Scientist: A histidine sits next to the end of our target, a stretch of arginine kinase from Anthopleura japonica covering the phosphagen kinase N-terminal domain. The binder is an antibody Fv.

Target: KSKNAFPDPLNDPKCNPKSLVKKYLTPKVFESLKNKKTKLGITLWDCINSGVVNLDSGVGVYAGDEESYTLFGPLFDAIIEDYHS

Starting design: VH: EVQLVQSGAEVKKPGASVKVSCKASGYTYTSYFMHWVRQAPGQGLEWIGGILFKSGRAKYRQKFQGRVTMTADTSTSTVYMELSSLRSEDTAVYYCARGYIPIYVYYILVILDVWGQGTLVTVSS VL: DVQVTQSPSSLSASVGDRVTITCRSSQSYDKYDYRNNLSWYLHKPGKAPQLLIYEVSNRFSGVPDRFSGSGSGTDFTLTISSLQPEDFATYYCMQDDRSRLTFGQGTKVEIK

Co-folded model of the target and the binder:
């Protein structure tokens, strides 16, 4: 699967409708983040892979390193705020 | 290395307010929350509330709702907890603690991995 | 409101003893990415609390392997397999409910 394309599985009807990665990883957010890489080489895809593979997931992301929280902040900040609201 | 340094001890009369500061040094990417926990003499640890640093949104334990305000100053990496209408029962050591979200597991799990040294607040007539 | 109850309130033990502390939480979590983030803290007078165990059974960095956590549902246990002199302290479990935190009452572990 091309890592430059929006992850189609998140649009699958079987995807958990309450998935936070589904809710906040919009095409616009994806396009803004897809080419970014942390100093340790962590990409957006590394952070979302679990949620794309496991469609029953309620959250669907992991920070791959500490820099991920900042670099991919548009995704992580929204999810963290929603989960802890 | 993250360190949390709190303001010094306070002595207050009933009905007054106290504002305790907690300054983070060495702060890094992973800190999202600052929580406040107190221990009154002879009592256990009691959560007061927490603030989400980036948004300034705070949650308070119900018994403190209306008497506590938490604020964050991102320019100085400092969080404040103000407790008003003090009573003798508010005599306690007040701790700030960083709410860290572990990497590699779940970003939604919050642990209190770094604590300030504590601030004694004494309320007496 | 989440309620968290520890048992016992205190205990006396000798160096080398196996110590077990239990914690009961009134709340359970759904099965999707939510895990029960029940954690254990150690607190000595005059010092700040220290994290020992998070997410039921995960040992925090630098915590000796004599400390272990277990449990499921609403019932949780902290075990110290061989008590050391530095382990005499008060232990607290803490339930995290989406950044609302509830501590147990504490268990004071005293030297016999």
């Amino acid at each position: 699967k091309s890592k430059n394309a929006f992850p189609d599985p998140l649009n699958d009807p079987k995807c958990n409708p309450k998935s936070l990665v589904k809710k906040y990883l919009t095409p616009k957010v994806f396009e803004s983040l897809k080419n970014k890489k942390t100093k340790l080489g962590i990409t957006l895809w590394d952070c979302i892979n679990s949620g794309v593979v496991n469609l029953d997931s309620g959250v669907g992301v992991y920070a791959g390193d500490e820099e991920s929280y900042t670099l991919f902040g548009p995704l992580f900040d929204a999810i963290i705020e929603d989960y802890h609201s | 290395e993250v360190q949390l340094v709190q303001s010094g001890a306070e002595v207050k009369k009933p009905g007054a307010s106290v504002k305790v500061s907690c300054k983070a040094s060495g702060y890094t990417y992973t800190s999202y929350f600052m929580h406040w926990v107190r221990q009154a003499p002879g009592q256990g640890l009691e959560w007061i509330g927490g603030i989400l640093f980036k948004s300034g949104r705070a949650k308070y334990r119900q018994k403190f709702q209306g008497r506590v305000t938490m604020t964050a100053d991102t320019s100085t990496s400092t969080v404040y907890m103000e407790l008003s209408s003090l009573r003798s029962e508010d005599t306690a050591v007040y701790y700030c603690a960083r709410g860290y979200i572990p990497i590699y597991v779940y970003y939604i799990l919050v642990i209190l991995d770094v604590w300030g040294q504590g601030t004694l607040v004494t309320v007496s007539s | 409101d989440v309620q968290v109850t520890q048992s016992p309130s205190s205990l006396s033990a000798s160096v080398g003893d196996r110590v077990t502390i239990t914690c009961r939480s009134s709340q359970s979590y759904d099965k999707y990415d939510y895990r029960n983030n029940l954690s254990w803290y150690l607190h000595k007078p005059g010092k700040a609390p220290q994290l020992l165990i998070y997410e039921v059974s995960n040992r925090f960095s630098g915590v000796p392997d004599r400390f272990s956590g277990s449990g499921s549902g609403t019932d949780f246990t902290l075990t110290i397999s061989s008590l050391q002199p530095e382990d005499f302290a008060t232990y607290y479990c803490m339930q995290d409910d989406r950044s609302r935190l509830t501590f147990g009452q504490g268990t004071k572990v005293e030297i016999k």

Colleague: That is His84. Numbering is sequential along each chain; binder residues carry VH or VL, and unlabelled ones are the target's. All structures and outcomes here are computed predictions, not measurements.

Scientist: Is this binder improved by VH Ile101→Val and Val105→Ile?

Colleague: It appears not; predicted binding is unchanged. In CDR-H3, the shorter VH Val101 keeps the backbone hydrogen bond to Tyr69 but loses Ile80, while VH position 105 still only grazes Tyr62. Only improvements carry forward, so the start remains the parent.

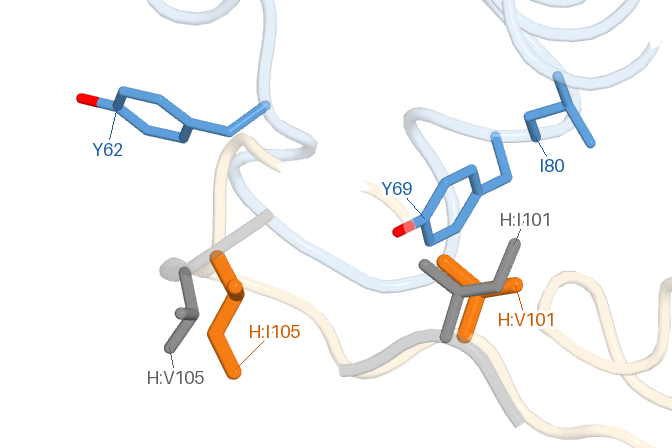
VH Ile101→Val and Val105→Ile, old side chains gray and new orange, with target Tyr62, Tyr69 and Ile80 blue. These views use one predicted model apiece and draw its polar contacts as dashes; the text follows the consensus of the predictions, so the two can differ.

Scientist: Choose one label for VH Tyr100→His: beneficial, detrimental, or neutral.

Colleague: Neutral, as modelled. Histidine adds a hydrogen bond to Glu66, perhaps offset by lost VL contacts with Ser57 and Tyr83.

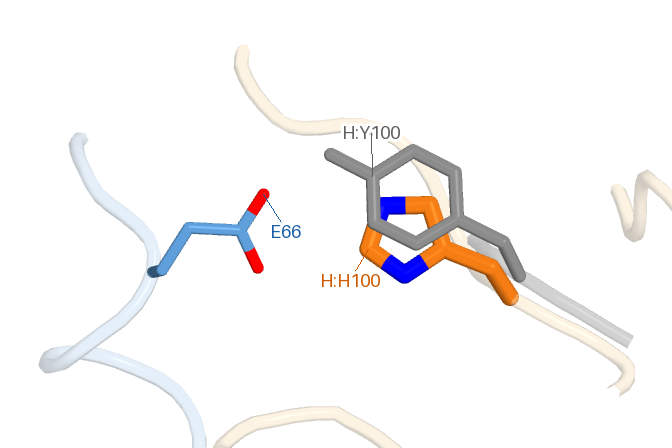
VH Tyr100→His with Glu66.

Scientist: So if I introduce VH Tyr104→Gly and Ile108→Thr, does binding go down?

Colleague: Yes, it is predicted to drop slightly. Glycine keeps the backbone bond to Ala63 but loses Gly64. Threonine trades hydrophobic contact with Val59 for a hydrogen bond to His84. Either could be responsible.

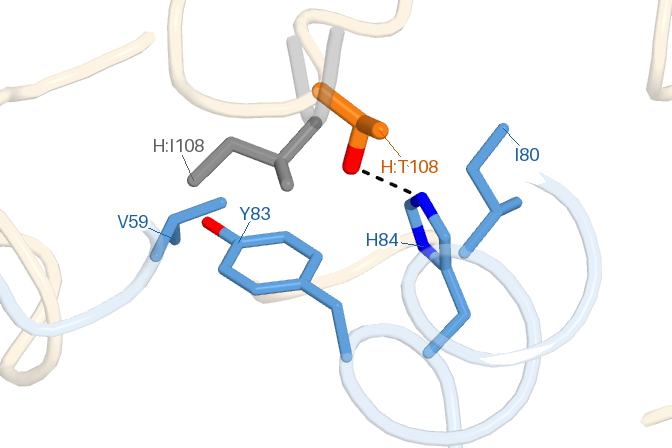
VH Ile108→Thr with Val59, Ile80, Tyr83 and His84.

Scientist: Will VH Lys54→Tyr and Lys59→His, with VL Asp33→Phe and Tyr34→Val, make binding worse?

Colleague: Yes, far worse in the prediction. In the parent, these CDR-H2 lysines engage Asp77 and the His84 backbone, and the CDR-L1 pair meets Ser57, Gly58 and Tyr83. The variant has no reliable placement, so the cause is unclear.

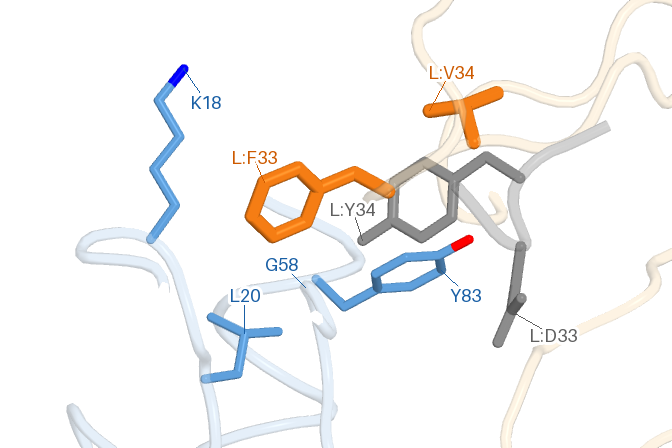
VL Asp33→Phe and Tyr34→Val with Lys18, Leu20, Gly58 and Tyr83, the old binder overlaid on the new pose.

Scientist: Is the binder improved by VH Tyr32→Leu, Lys59→Pro, Val105→Leu and Tyr107→Val?

Colleague: It appears not; modelled binding holds. VH Leu32 loses Tyr69, Asp77 and Ile80, VH Pro59 releases the target's tail, and VH Leu105 stays marginal. VH Val107 nestles against Val61, Phe76 and Ile80, which may compensate.

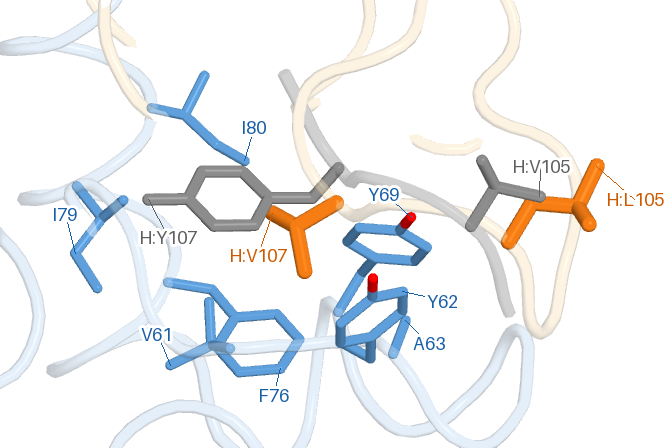
VH Tyr107→Val and Val105→Leu with Val61, Tyr62, Phe76 and Ile80.

Scientist: Beneficial, detrimental, or neutral: VH Lys54→Arg, Lys59→Tyr and Tyr107→Leu, with VL Arg98→Thr?

Colleague: Strongly detrimental, by prediction. The original residues reach Asp77, His84, the hydrophobic patch around Val61, and Tyr83, respectively. With no trustworthy new structure, I cannot single out one substitution.

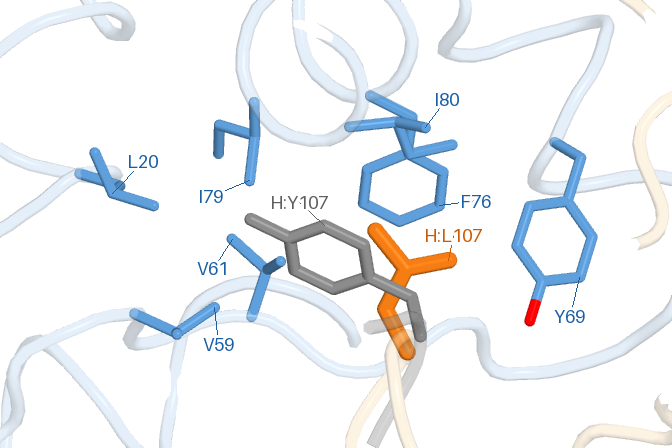
VH Tyr107→Leu with Val59, Val61, Ile79 and Ile80.

Scientist: If I introduce VH Val105→Ile alone, does binding go down?

Colleague: Yes, predicted binding drops, and the pose becomes uncertain. The valine only brushes Tyr62, and this substitution is tolerated alongside VH Ile101→Val, so the contacts do not explain it.

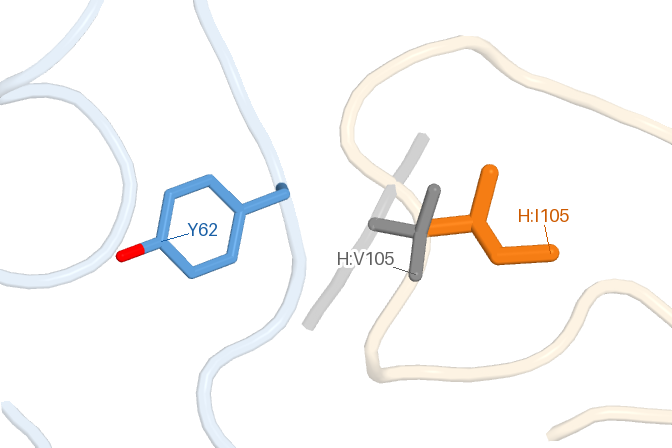
VH Val105→Ile with Tyr62.

Scientist: Is the VL Ser99→Tyr variant going to bind worse?

Colleague: Yes, it is expected to. This CDR-L3 serine sits against His84 and hydrogen-bonds to it. A bulky ring may not fit there, though the variant's placement is too uncertain to tell.

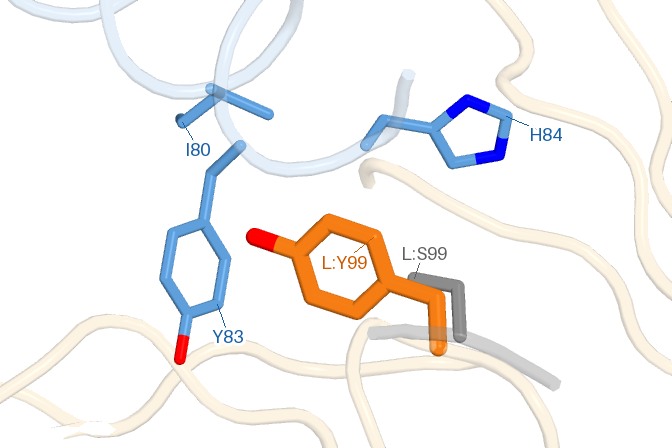
VL Ser99→Tyr with Ile80, Tyr83 and His84.

Scientist: Is the binder improved by VH Lys54→Tyr, Ile101→Val and Ile108→Trp, with VL Tyr34→Trp?

Colleague: It appears not; computed binding worsens sharply, and no convincing complex emerges. The charge facing Asp77 is removed, and two tryptophans might crowd Tyr83, but neither effect is isolated.

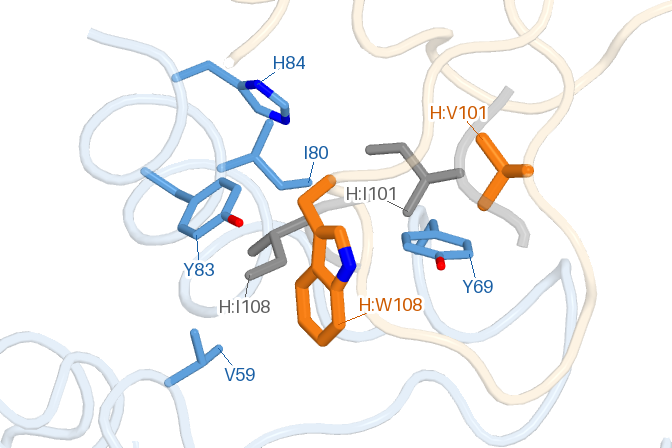
VH Ile108→Trp and Ile101→Val with Val59, Tyr69, Ile80 and Tyr83.

Scientist: Which label fits VH Tyr104→Arg and Leu109→Gly?

Colleague: Beneficial, as predicted, so this becomes the parent. Arginine keeps the Ala63 backbone bond and lies against Tyr62, an aromatic partner that can suit its flat, charged tip. Glycine replaces a leucine with no lasting target contact and may let CDR-H3 settle differently. Their contributions cannot be separated.

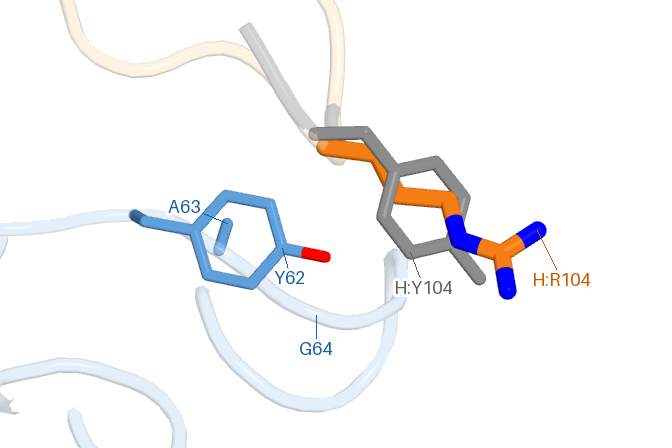
VH Tyr104→Arg with Tyr62, Ala63 and Gly64.

Scientist: If I now introduce VH Ile101→Val, does binding go down?

Colleague: Probably, according to the prediction. The Tyr69 backbone bond survives, but valine, one carbon smaller, again loses Ile80, which may matter in this parent.

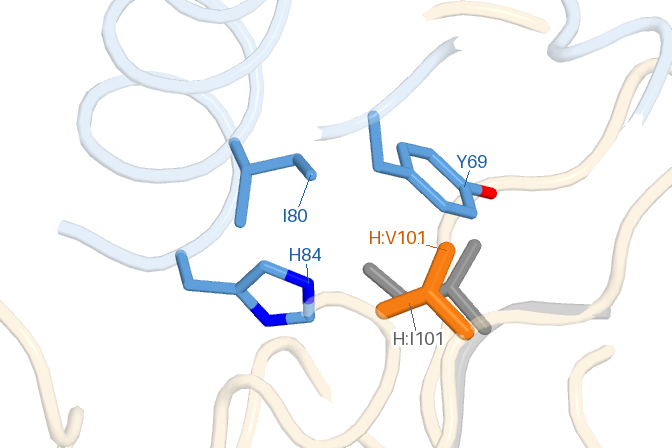
VH Ile101→Val with Tyr69, Ile80 and His84.

Scientist: Will the variant with VH Phe33→Ile, Arg57→Lys, Ile101→Val and Pro102→Ile bind worse?

Colleague: No, better in the model, making it the new parent. The pose shifts, and VH Val101 now reaches Ile80. VH Ile33 keeps His84 but loses Ile80, VH Lys57 leaves Glu81 for His84, and VH Ile102 gives up a backbone bond to Tyr69. Removing the rigid proline may let the loop reseat.

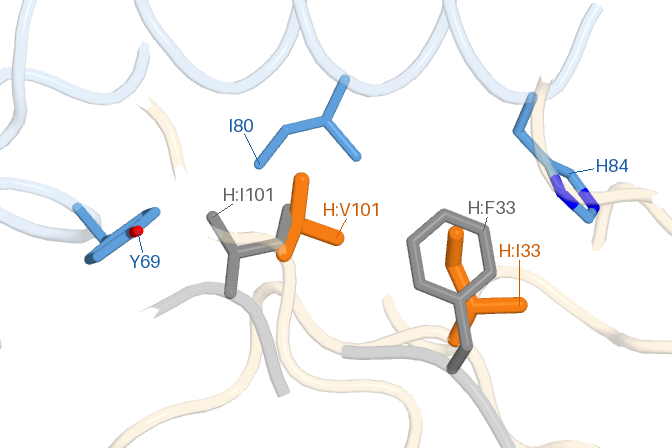
VH Ile101→Val and Phe33→Ile with Tyr69, Ile80 and His84.

Scientist: Is this parent improved by VH Lys57→Arg and Arg104→Gly?

Colleague: It appears not; predicted binding stays level, although the Glu81 salt bridge returns. VH Arg104 only skims the target in the shifted pose, which may be why glycine serves about as well.

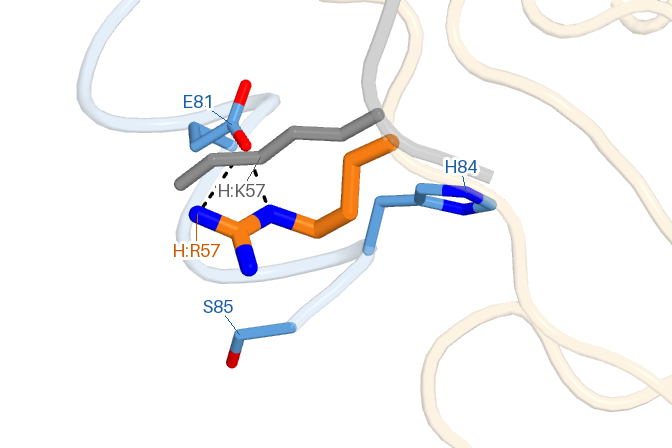
VH Lys57→Arg with Glu81, His84 and Ser85.

Scientist: Choose a label for VH Ile33→Phe and Lys57→Arg.

Colleague: Neutral, as computed. These reversions recover the Ile80 contact and Glu81 salt bridge without benefit. That suggests the earlier gain comes from VH Val101 and Ile102 in CDR-H3.

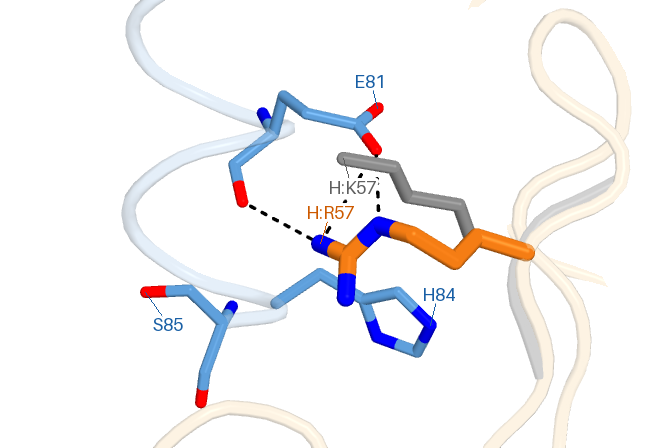
VH Lys57→Arg beside Glu81, His84 and Ser85.

Scientist: If I introduce VL Asn37→Leu, does binding go down?

Colleague: No, it is predicted to rise slightly, and this becomes the parent. Neither residue holds a target contact, so the effect seems indirect. VH Ile33 and VL Ser99 gain contacts with Tyr83, while VL Arg98 loses its salt bridge to Asp82.

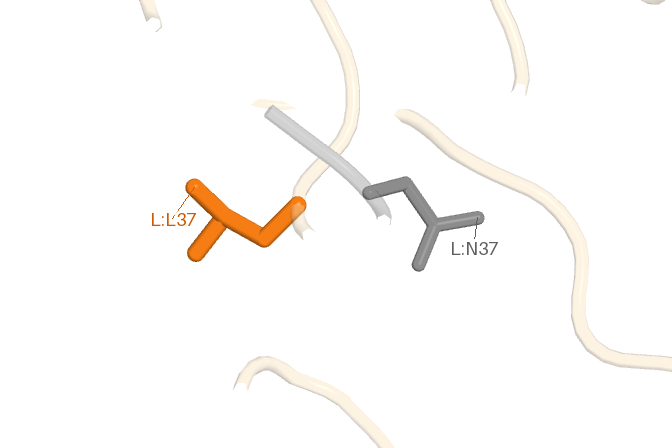
VL Asn37→Leu, with no target residue near enough to draw.

Scientist: Will the variant with VH Tyr29→Lys, Ser31→His, Lys54→Tyr and Tyr100→Ala bind worse?

Colleague: Yes, worse by prediction. The first three positions all lose polar bonds to Asp77, and alanine loses Tyr69. VH Lys29 and His31 turn to Glu66, and VH Thr30 picks up Asp77, apparently without making up the loss.

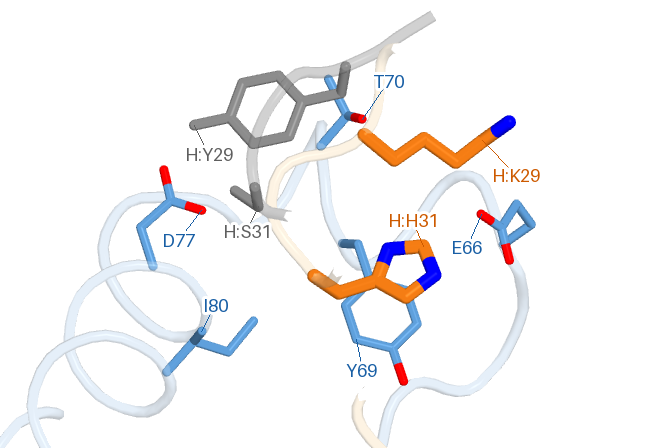
VH Tyr29→Lys and Ser31→His with Glu66, Tyr69 and Asp77.

Scientist: Is the binder improved by VL Tyr32→Gly?

Colleague: It appears not; expected binding is much the same. The backbone hydrogen bond to Asn16 disappears, suggesting it is dispensable.

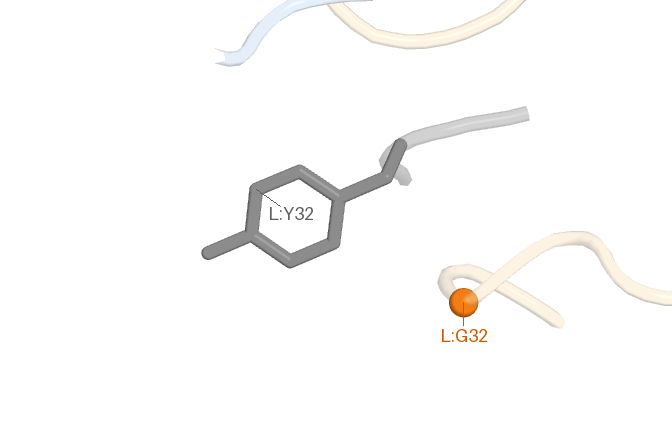
VL Tyr32→Gly, the old binder overlaid on the new pose, with no target residue near enough to draw.

Scientist: Choose a label for VH Ile51→Ser, Leu52→Ser and Ile103→Phe, with VL Asp33→Trp.

Colleague: Neutral, in the model. Phenylalanine occupies the same hydrophobic patch as isoleucine and adds Ile79. VH Ser52 swaps packing for a hydrogen bond to Glu81, while VH Ser51 stays marginal. Salt bridges from VL Asp33 to Lys18 and VH Lys54 to Asp77 vanish, so gains and losses may cancel.

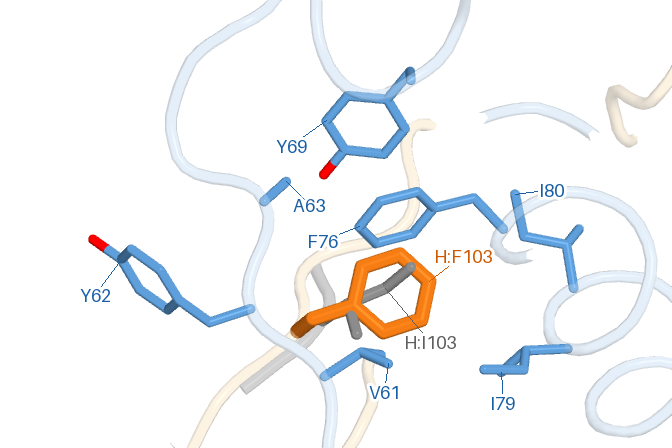
VH Ile103→Phe with Val61, Tyr69, Phe76, Ile79 and Ile80.

Scientist: Which design comes out best?

Colleague: The one carrying VH Phe33→Ile, Arg57→Lys, Ile101→Val, Pro102→Ile, Tyr104→Arg and Leu109→Gly, plus VL Asn37→Leu. It is predicted to bind far better than the start, with a confidently modelled interface.

Final design: VH: EVQLVQSGAEVKKPGASVKVSCKASGYTYTSYIMHWVRQAPGQGLEWIGGILFKSGKAKYRQKFQGRVTMTADTSTSTVYMELSSLRSEDTAVYYCARGYVIIRVYYIGVILDVWGQGTLVTVSS VL: DVQVTQSPSSLSASVGDRVTITCRSSQSYDKYDYRNLLSWYLHKPGKAPQLLIYEVSNRFSGVPDRFSGSGSGTDFTLTISSLQPEDFATYYCMQDDRSRLTFGQGTKVEIK

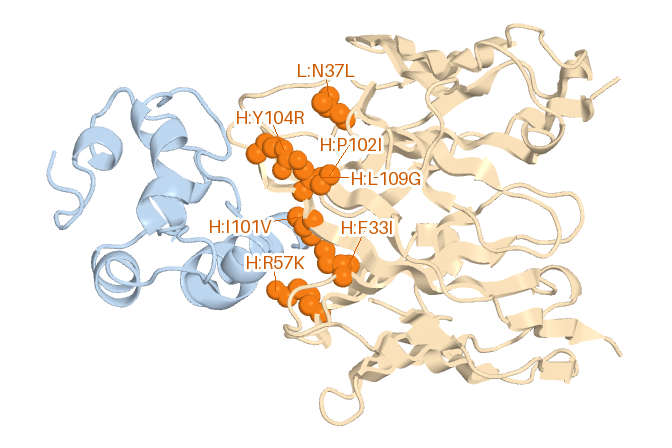
The final complex, target pale blue and binder pale orange, with side chains that differ from the start as orange spheres.

Scientist: So what does this target want from a binder?

Colleague: The predictions favor hydrophobic side chains along CDR-H3: VH Val101 on Ile80, VH Ile103 among Val61, Tyr69, Phe76 and Ile80, and VH Ile108 against Val59 and Tyr83. The loop's shape seems to matter too, since VH Val105 ends up pairing its backbone with Gly60 and Val61.

Around that core, they favor hydrogen-bond donors and a positive charge facing Asp77, supplied by VH Tyr29, Ser31 and Lys54. His84 is enclosed by hydrophobic VH Ile33 and Leu52, long VH Lys57 and Lys59, and small, polar VL Ser99.

They disfavor tyrosine at VL position 99, and possibly extra bulk near Tyr83. Every round replacing VH Lys54 fares worse, though always with other substitutions, and its salt bridge can be lost without a net penalty. Added polar bonds to Glu66 or Glu81 bring no evident gain, so the predictions favor keeping the hydrophobic core and the partners of Asp77 and His84 over adding such bonds.